# A helical minibinder against an archaeal KRas GTPase

The starting design is a 91-residue minibinder that lays its first and third helices against a GTPase annotated as KRas, from Candidatus Heimdallarchaeota archaeon LC_3.

Target sequence: MEQGYKLALCGDGAVGKTSLRLKYMGLGFSSSYLMTLGADFSIQPISFVNPTGDTISAKFQIWDLAGQQTFANVRPMYYLGIHSAILVYDCTRRSTFENIFYWIEEIKQHATRHLLSIILLANKKDLRNEIIISSEEGKSRAKEISDDFDGKYKIHFFETSAKTGENVDQAFMKIAEDTHNRFLISK

Starting design: NLVEIVKLVVETQNFIFFKTVAGQLSESAQEELEEAKKQLEKYIKKLEKQLKKLKDQNSEEAKVLRAQIKQARKYVKYIEKVLEEQKKKAQ

In silico complex, binder last:
Amino acid sequence: MEQGYKLALCGDGAVGKTSLRLKYMGLGFSSSYLMTLGADFSIQPISFVNPTGDTISAKFQIWDLAGQQTFANVRPMYYLGIHSAILVYDCTRRSTFENIFYWIEEIKQHATRHLLSIILLANKKDLRNEIIISSEEGKSRAKEISDDFDGKYKIHFFETSAKTGENVDQAFMKIAEDTHNRFLISK
Amino acid sequence: NLVEIVKLVVETQNFIFFKTVAGQLSESAQEELEEAKKQLEKYIKKLEKQLKKLKDQNSEEAKVLRAQIKQARKYVKYIEKVLEEQKKKAQ
């Protein structure tokens, strides 16, 4: 029996989070039913290899959340029951990096009951001459997030590009693996 | 208002997703999905009445309501497709 998980994709507008989702999925299943209601979703099987060498596949319902203030009152509904979260910032724009803090606070307020895994993505790594947030700053932010949850979640960090595909598959496979492994432990 | 329709959509989508991971929807689950569809249609009618009452049909509020109605209708069609696929599997 295939296991299903709910995942929130969080980050400011123009950080490329929708592009990251679509790059991972390629021409796969995606639909724009709900964006004027504050989110959209896609359903994606994600495969990873367990420690014994078996390929595991789980279905993820991925909610791409709108960050506009007009949706702040409804965004908590989208967090209900999530098992994992992907937080995305733009490594060329410091405000998106600083605003990760606001996304984390929202998750702490509304999303922790079933939450198993969190990943932080520094997107737009392909814009090398425009990068203003270093890899070390990103790793430090991931540690800050982990400390803010008292070490409950190991925060994985990846530098990604939706344009080139750099680390996109690896990031989605990692959160799927971590989510599934932690789900099995929590049983 | 927006909170009410989003709650209904999210609950319906979670129901569809987690119930279909285990396979075909039961007859009682399909009846629950039919009821969720009816509630969404009722709420869309409320939004349509709200839109008609606006004095300025070119206002930002009117534009938002039209967009919300359009997207909610697309989601109702999605529910219809899910139900149609379940009826085919039962044959």
């Amino acid at each position: 029996m295939e296991q299903g998980y709910k995942l929130a994709l969080c980050g400011d507008g123009a950080v490329g989070k929708t592009s990251l989702r679509l790059k991972y999925m390629g021409l796969g299943f995606s639909s724009s039913y709900l964006m004027t209601l504050g989110a959209d979703f896609s359903i994606q099987p994600i495969s990873f290899v367990n420690p014994t060498g078996d390929t595991i596949s789980a279905k993820f319902q991925i909610w791409d959340l709108a960050g506009q203030q007009t949706f702040a009152n409804v965004r908590p509904m989208y967090y209900l029951g999530i098992h994992s979260a992907i937080l995305v910032y733009d490594c060329t724009r410091r405000s998106t990096f600083e605003n990760i803090f606001y996304w984390i606070e929202e998750i702490k307020q509304h999303a922790t009951r079933h939450l198993l895994s969190i990943i932080l993505l520094a997107n737009k790594k392909d814009l090398r001459n425009e990068i203003i947030i270093s890899s070390e700053e990103g790793k430090s932010r991931a540690k800050e997030i982990s400390d803010d949850f008292d070490g409950k979640y190991k925060i994985h960090f990846f530098e990604t590009s939706a344009k080139t595909g750099e680390n996109v598959d690896q990031a989605f496979m990692k959160i799927a693996e971590d989510t599934h492994n932690r789900f099995l432990i929590s049983k | 208002n927006l909170v009410e329709i989003v709650k209904l959509v999210v609950e319906t989508q979670n129901f569809i997703f987690f119930k279909t991971v285990a396979g075909q929807l039961s007859e009682s689950a399909q009846e629950e999905l039919e009821e969720a569809k009816k509630q969404l249609e009722k709420y869309i009618k409320k939004l349509e009445k709200q839109l008609k009452k606006l004095k300025d049909q070119n206002s930002e509020e009117a534009k938002v309501l039209r967009a919300q109605i359009k997207q909610a209708r697309k989601y109702v069609k999605y529910i219809e497709k899910v139900l149609e696929e379940q009826k085919k599997k039962a044959q």

Helix 1 begins on a hydrophobic patch formed by the target's L37, F71, V74, M77 and Y78, then crosses the strands that carry F41, I43, Q61 and W63. Helix 3 lies alongside the target's Y33 to L37 and also reaches F41.

Nothing here is measured in a lab: the structures are computed, and each effect is called from a model's assessment of the interface. Every design is made from, and compared with, the best one so far, called the working design. Substitutions are always in the binder and are kept only when the prediction improves.

## Helix 1 and the target's strands

The V21L variant will presumably bind far more weakly than the starting design. Binder V21 rests against the target's Q3 and G4, but with leucine the model cannot place the binder reliably. Leucine may fit this spot poorly, although there is no dependable structure to show how.

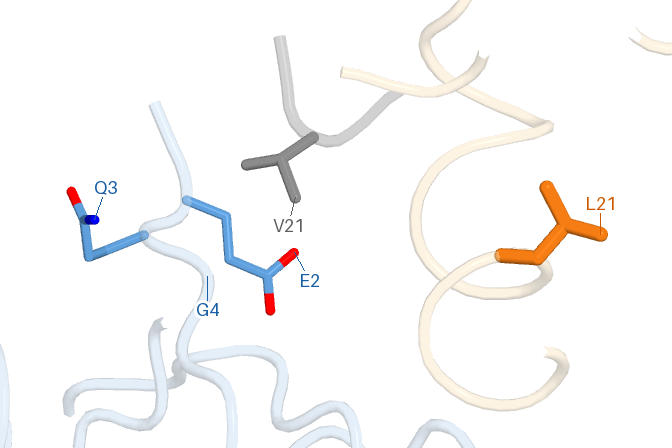
V21L is laid onto the earlier pose near target E2, Q3 and G4, with the old side chain gray, the new one orange and target residues blue. In every panel, a dashed line is a polar contact in that particular model; a bond that most other predictions lack is treated as absent in the text.

From what the model says, N14L likely diminishes binding sharply. Binder N14 hydrogen-bonds to the target's K6 and Q61, and the variant has no trustworthy pose. Leucine is similar in size but cannot form side-chain hydrogen bonds, so it may leave these polar groups covered and without partners.

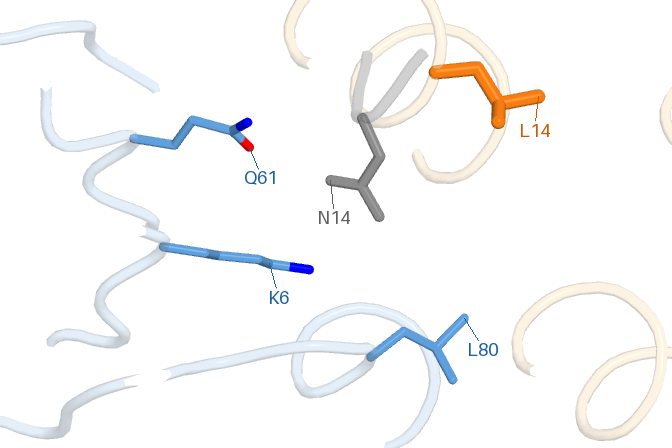
N14L is shown with target K6, Q61 and L80.

The Q13A variant is predicted to be a stronger binder than the starting design, and it becomes the working design. Binder Q13 lies against the target's F41 and W63 and hydrogen-bonds to Q61. Alanine keeps both aromatic contacts and bonds to Q61 through the backbone. A methyl group probably suits this aromatic surface better than a long polar side chain does. The gain comes even though binder N14 loses its bond to target Q61, and binder Q71 its bond to the target's L34 backbone.

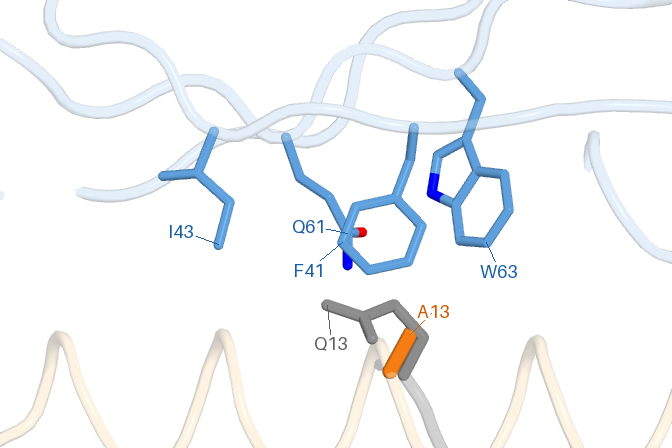
Q13A is shown with target F41, I43, Q61 and W63.

Next is A22D, probably looser than the working design. Binder A22 only grazes the target's M1, and aspartate makes no consistent contact, so the contacts do little to explain the loss. Aspartate favors helices less than alanine does, which could contribute.

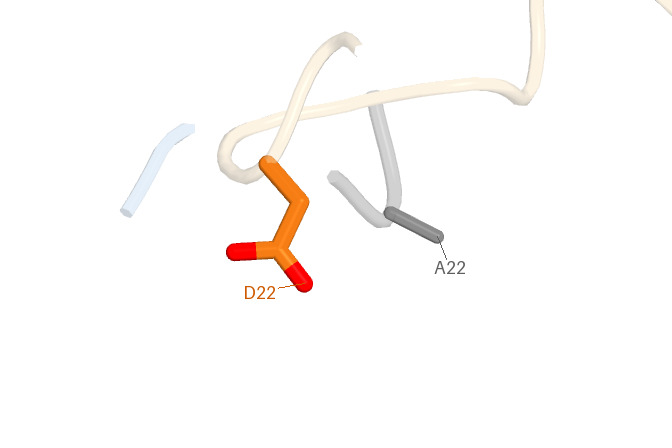
A22D is shown with the old binder laid onto the new pose and no target residue close enough to draw.

## Helix 3 and the site beside target K6

The Y75F variant will presumably bind on par with the working design. Binder Y75 touches the target's L37 and F41 and hydrogen-bonds to the A39 backbone. Phenylalanine keeps only the F41 contact, while binder Q71 regains its bond to the target's L34 backbone. The hydroxyl appears dispensable, but with no gain, tyrosine stays for now.

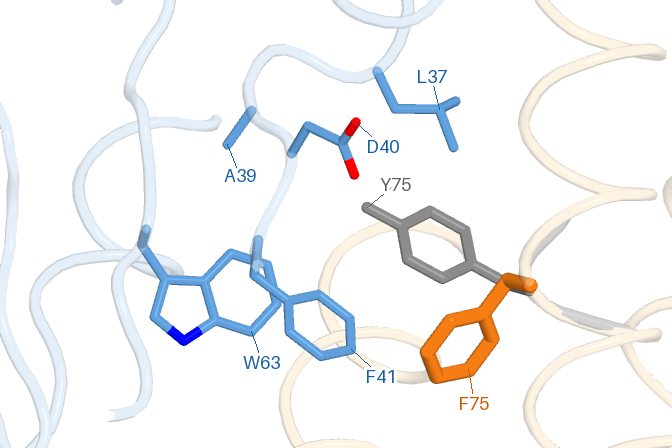
Y75F is shown with target L37, A39, D40, F41 and W63.

According to the model, Q71G likely enhances binding, so it joins Q13A in the working design. Binder Q71 hydrogen-bonds to the target's T36 and to the backbone at T36, L37 and A39, whereas glycine only brushes this stretch. Meanwhile, binder I5 and Q68 gain contacts with target L37. Removing the side chain may let the surfaces settle together more comfortably, a reminder that hydrogen bonds alone do not make a residue the best choice.

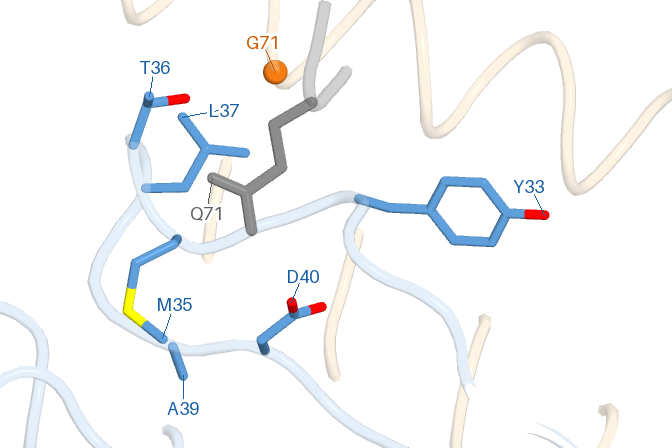
Q71G is shown with target Y33, M35, T36, L37, A39 and D40.

Built from this working design, the N14Q variant is predicted to be neither stronger nor weaker. Binder N14 now makes only glancing contact with the target's K6, Q61 and W63, while the longer glutamine reaches K6 and hydrogen-bonds to it. Set beside N14L, this suggests that polarity matters more here than exact length.

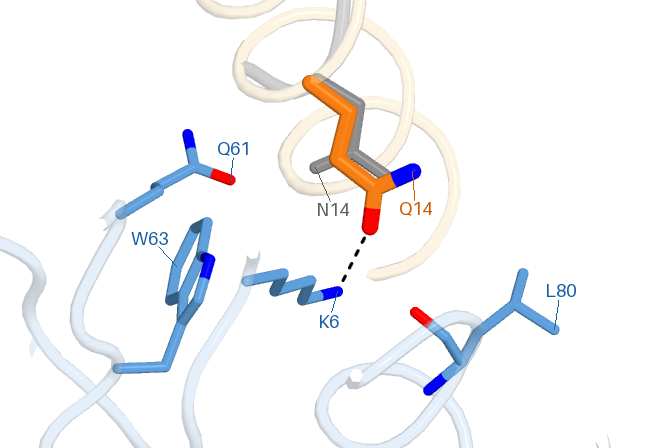
N14Q is shown with target K6, Q61, W63 and L80.

Y78V is probably far looser than the working design. The binder's Y78 lies against the target's Y33 and F41, and with valine the model finds no convincing arrangement of the complex. A short, branched side chain presumably cannot cover these aromatic residues as a ring does.

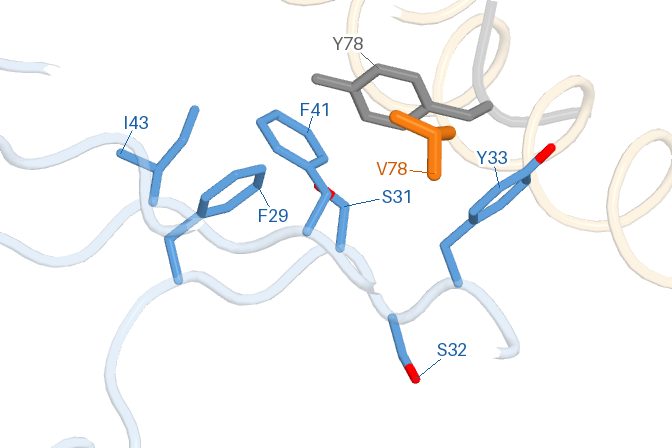
Y78V is shown with target F29, S31, S32, Y33, F41 and I43.

## The two ends of helix 1

The L2V/F18L variant will presumably bind much more weakly than the working design. Binder L2 contacts the target's V74, whereas valine only skims L37. Binder F18 rests on the target's H83, and leucine makes no lasting contact. Both substitutions shorten a hydrophobic side chain, and either or both could cause the loss.

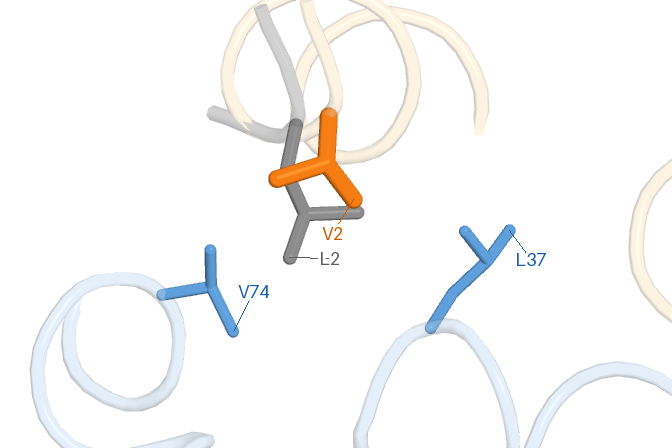
The L2V substitution is shown with target L37 and V74.

From what the model says, V21R likely has no effect on binding. Valine's contacts with the target's G4 and K59 give way to a faint one with M1. Elsewhere, binder L2 picks up target L37 and binder Y78 picks up F29, while binder K7 loses M77. Since arginine is tolerated, size alone cannot explain V21L. Perhaps a flexible, charged chain can turn toward solvent more readily than leucine.

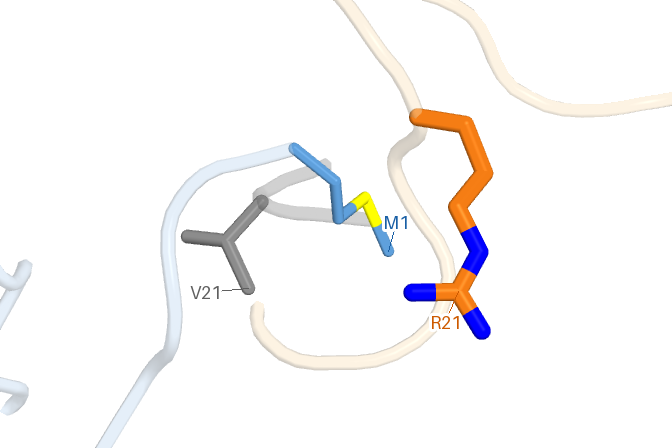
V21R is shown near target M1, with the old binder laid onto the new pose.

## Helix 3 along target S32 to F41

The K74A/Y75F variant is expected to be a stronger binder than the working design, and both substitutions are carried forward. Binder K74 leans on the target's Y33, which alanine only grazes, and F75 keeps tyrosine's current contacts with target L34 and F41. Binder L2 gains target L37 and binder Y78 gains F29, while binder Q68 loses L37. The earlier neutral result for Y75F hints that trimming the lysine helps, but that design still had Q71, so the credit stays with the pair.

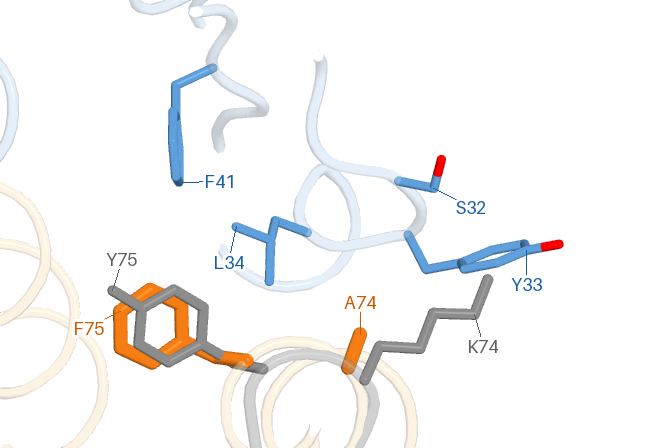
K74A/Y75F is shown with target S32, Y33, L34 and F41.

G71K/A74E is probably much looser than the new working design. Binder G71 makes a backbone hydrogen bond to the target's T36. Lysine instead touches L37 and forms a salt bridge with D40, while glutamate at binder position 74 finds no steady partner. Binder F75 loses target L34, and binder Y78 loses F29. Long, charged side chains may disturb the seating of helix 3 by more than a salt bridge repays, though the two substitutions cannot be judged separately.

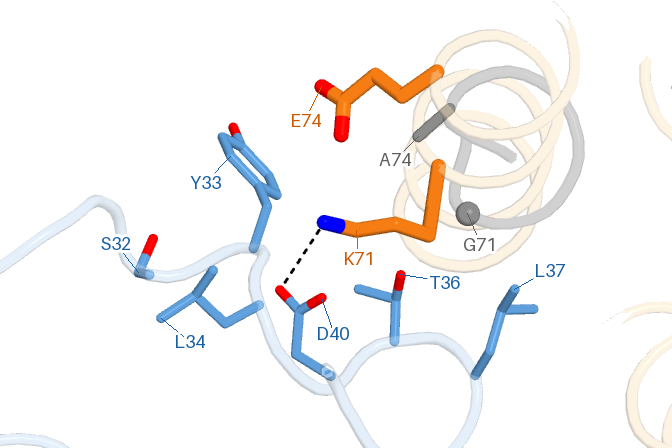
G71K/A74E is shown with target S32, Y33, L34, T36, L37 and D40.

## Contacts across both helices

The N14D variant will presumably bind about as well as the working design. Binder N14, here hydrogen-bonded to the target's K6, gives way to an aspartate that forms a salt bridge with it. The extra attraction may be offset by the cost of stripping water from the charges.

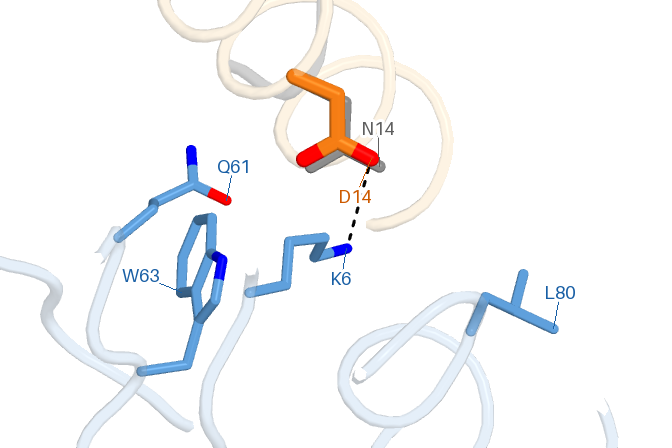
N14D is shown with target K6, Q61, W63 and L80.

The model indicates that A22I/F75I likely diminishes binding greatly. Binder position 22 remains marginal, brushing the target's E2 instead of M1. At position 75, isoleucine keeps target L34 but loses F41. Binder V6, V21 and G71 also lose their contacts with target L37, G4 and T36, respectively. The missing ring is a plausible cause, but A22D also scores a predicted loss from the margin, so A22I cannot be excused.

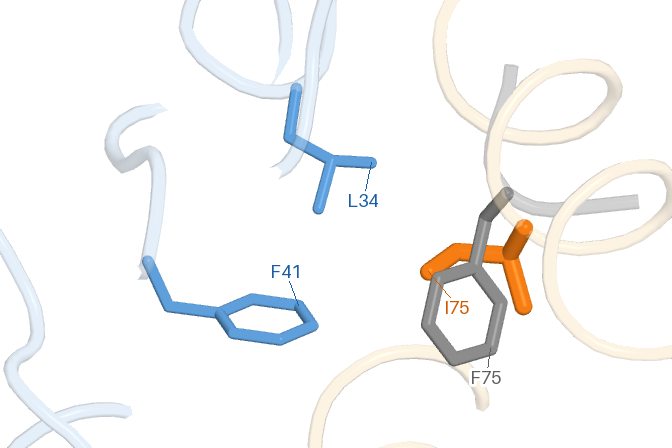
The F75I substitution is shown with target L34 and F41.

The A67N variant is computed to be neither stronger nor weaker than the working design. Alanine and asparagine both sit against the target's T36 and share a backbone hydrogen bond with it, which may be why the side chain matters little.

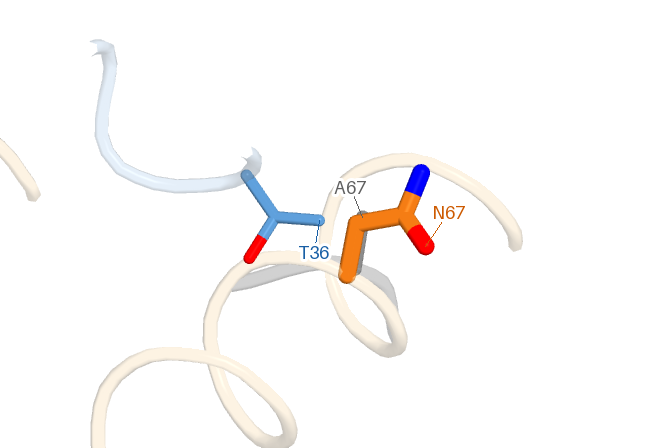
A67N is shown with target T36.

V3W/Q68W is probably indistinguishable from the working design. At binder position 3, tryptophan keeps valine's contact with the target's V74 and adds M77. At position 68, it only skims target T36 and L37, as glutamine does. There seems to be room for both rings, but together they bring no predicted benefit.

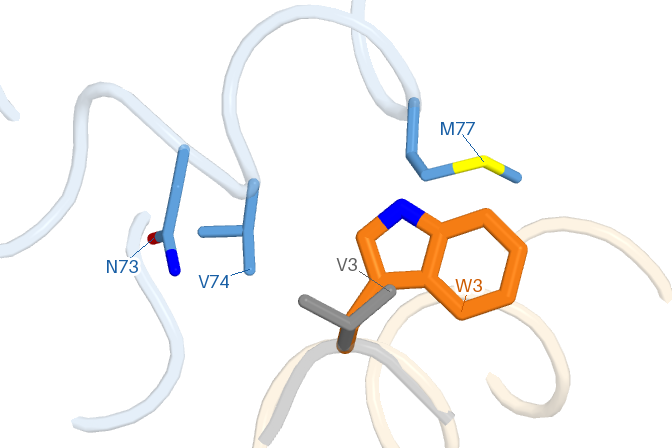
The V3W substitution is shown with target N73, V74 and M77.

The F17E variant will presumably bind far more weakly than the working design. Binder F17 nestles among the target's G4, Y5, I43, K59, F60 and Q61, and glutamate keeps only faint contact there. Binder F18 also loses target H83, and binder V21 loses G4 and K59. The ring probably anchors this end of the helix, a job a charged group cannot do even with K59 nearby.

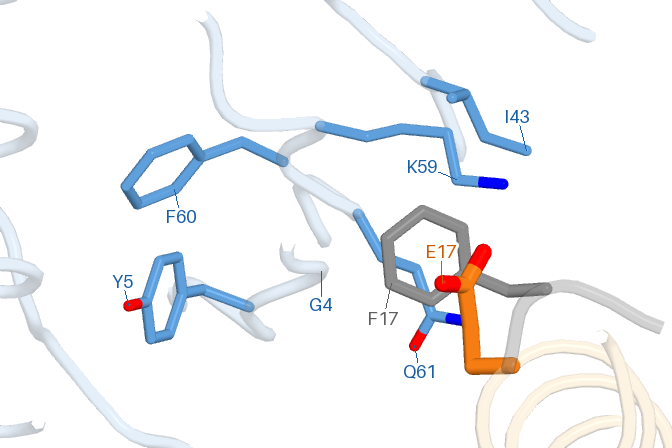
F17E is shown with target G4, Y5, I43, K59, F60 and Q61.

## The whole interface

The best design overall is Q13A/Q71G/K74A/Y75F. Its interface is modelled with confidence, and it is predicted to bind far better than the starting design.

Final design: NLVEIVKLVVETANFIFFKTVAGQLSESAQEELEEAKKQLEKYIKKLEKQLKKLKDQNSEEAKVLRAQIKGARAFVKYIEKVLEEQKKKAQ

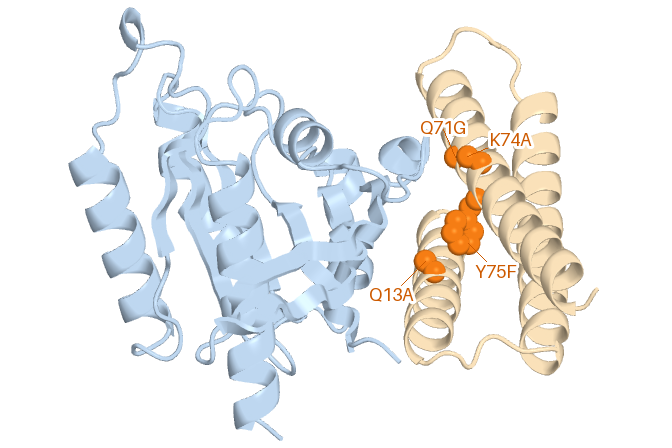
The final complex has the target in pale blue, the binder in pale orange and the side chains that differ from the start as orange spheres.

The predictions favor aromatic anchors on the binder: F17 on the target's strands, Y78 against target F29 and F41, and probably a ring at 75 against L34 and F41. Binder L2, V6 and V10 cover the hydrophobic patch around target L37, V74, M77 and Y78, and F18 meets H83. Of these four, only L2 and F18 are varied, and shortening them together is unfavorable.

Between the anchors, the model prefers small residues: alanine at binder position 13, glycine at 71 and, alongside F75, alanine at 74. Position 14 appears to need a polar partner for target K6, with asparagine, glutamine and aspartate all serving. Positions 3, 67 and 68 accept the larger residues tried, without gain. The predictions argue against leucine at 14 or 21, aspartate at 22, long charged residues at 71 and 74 together, and giving up the ring at 17 or 78.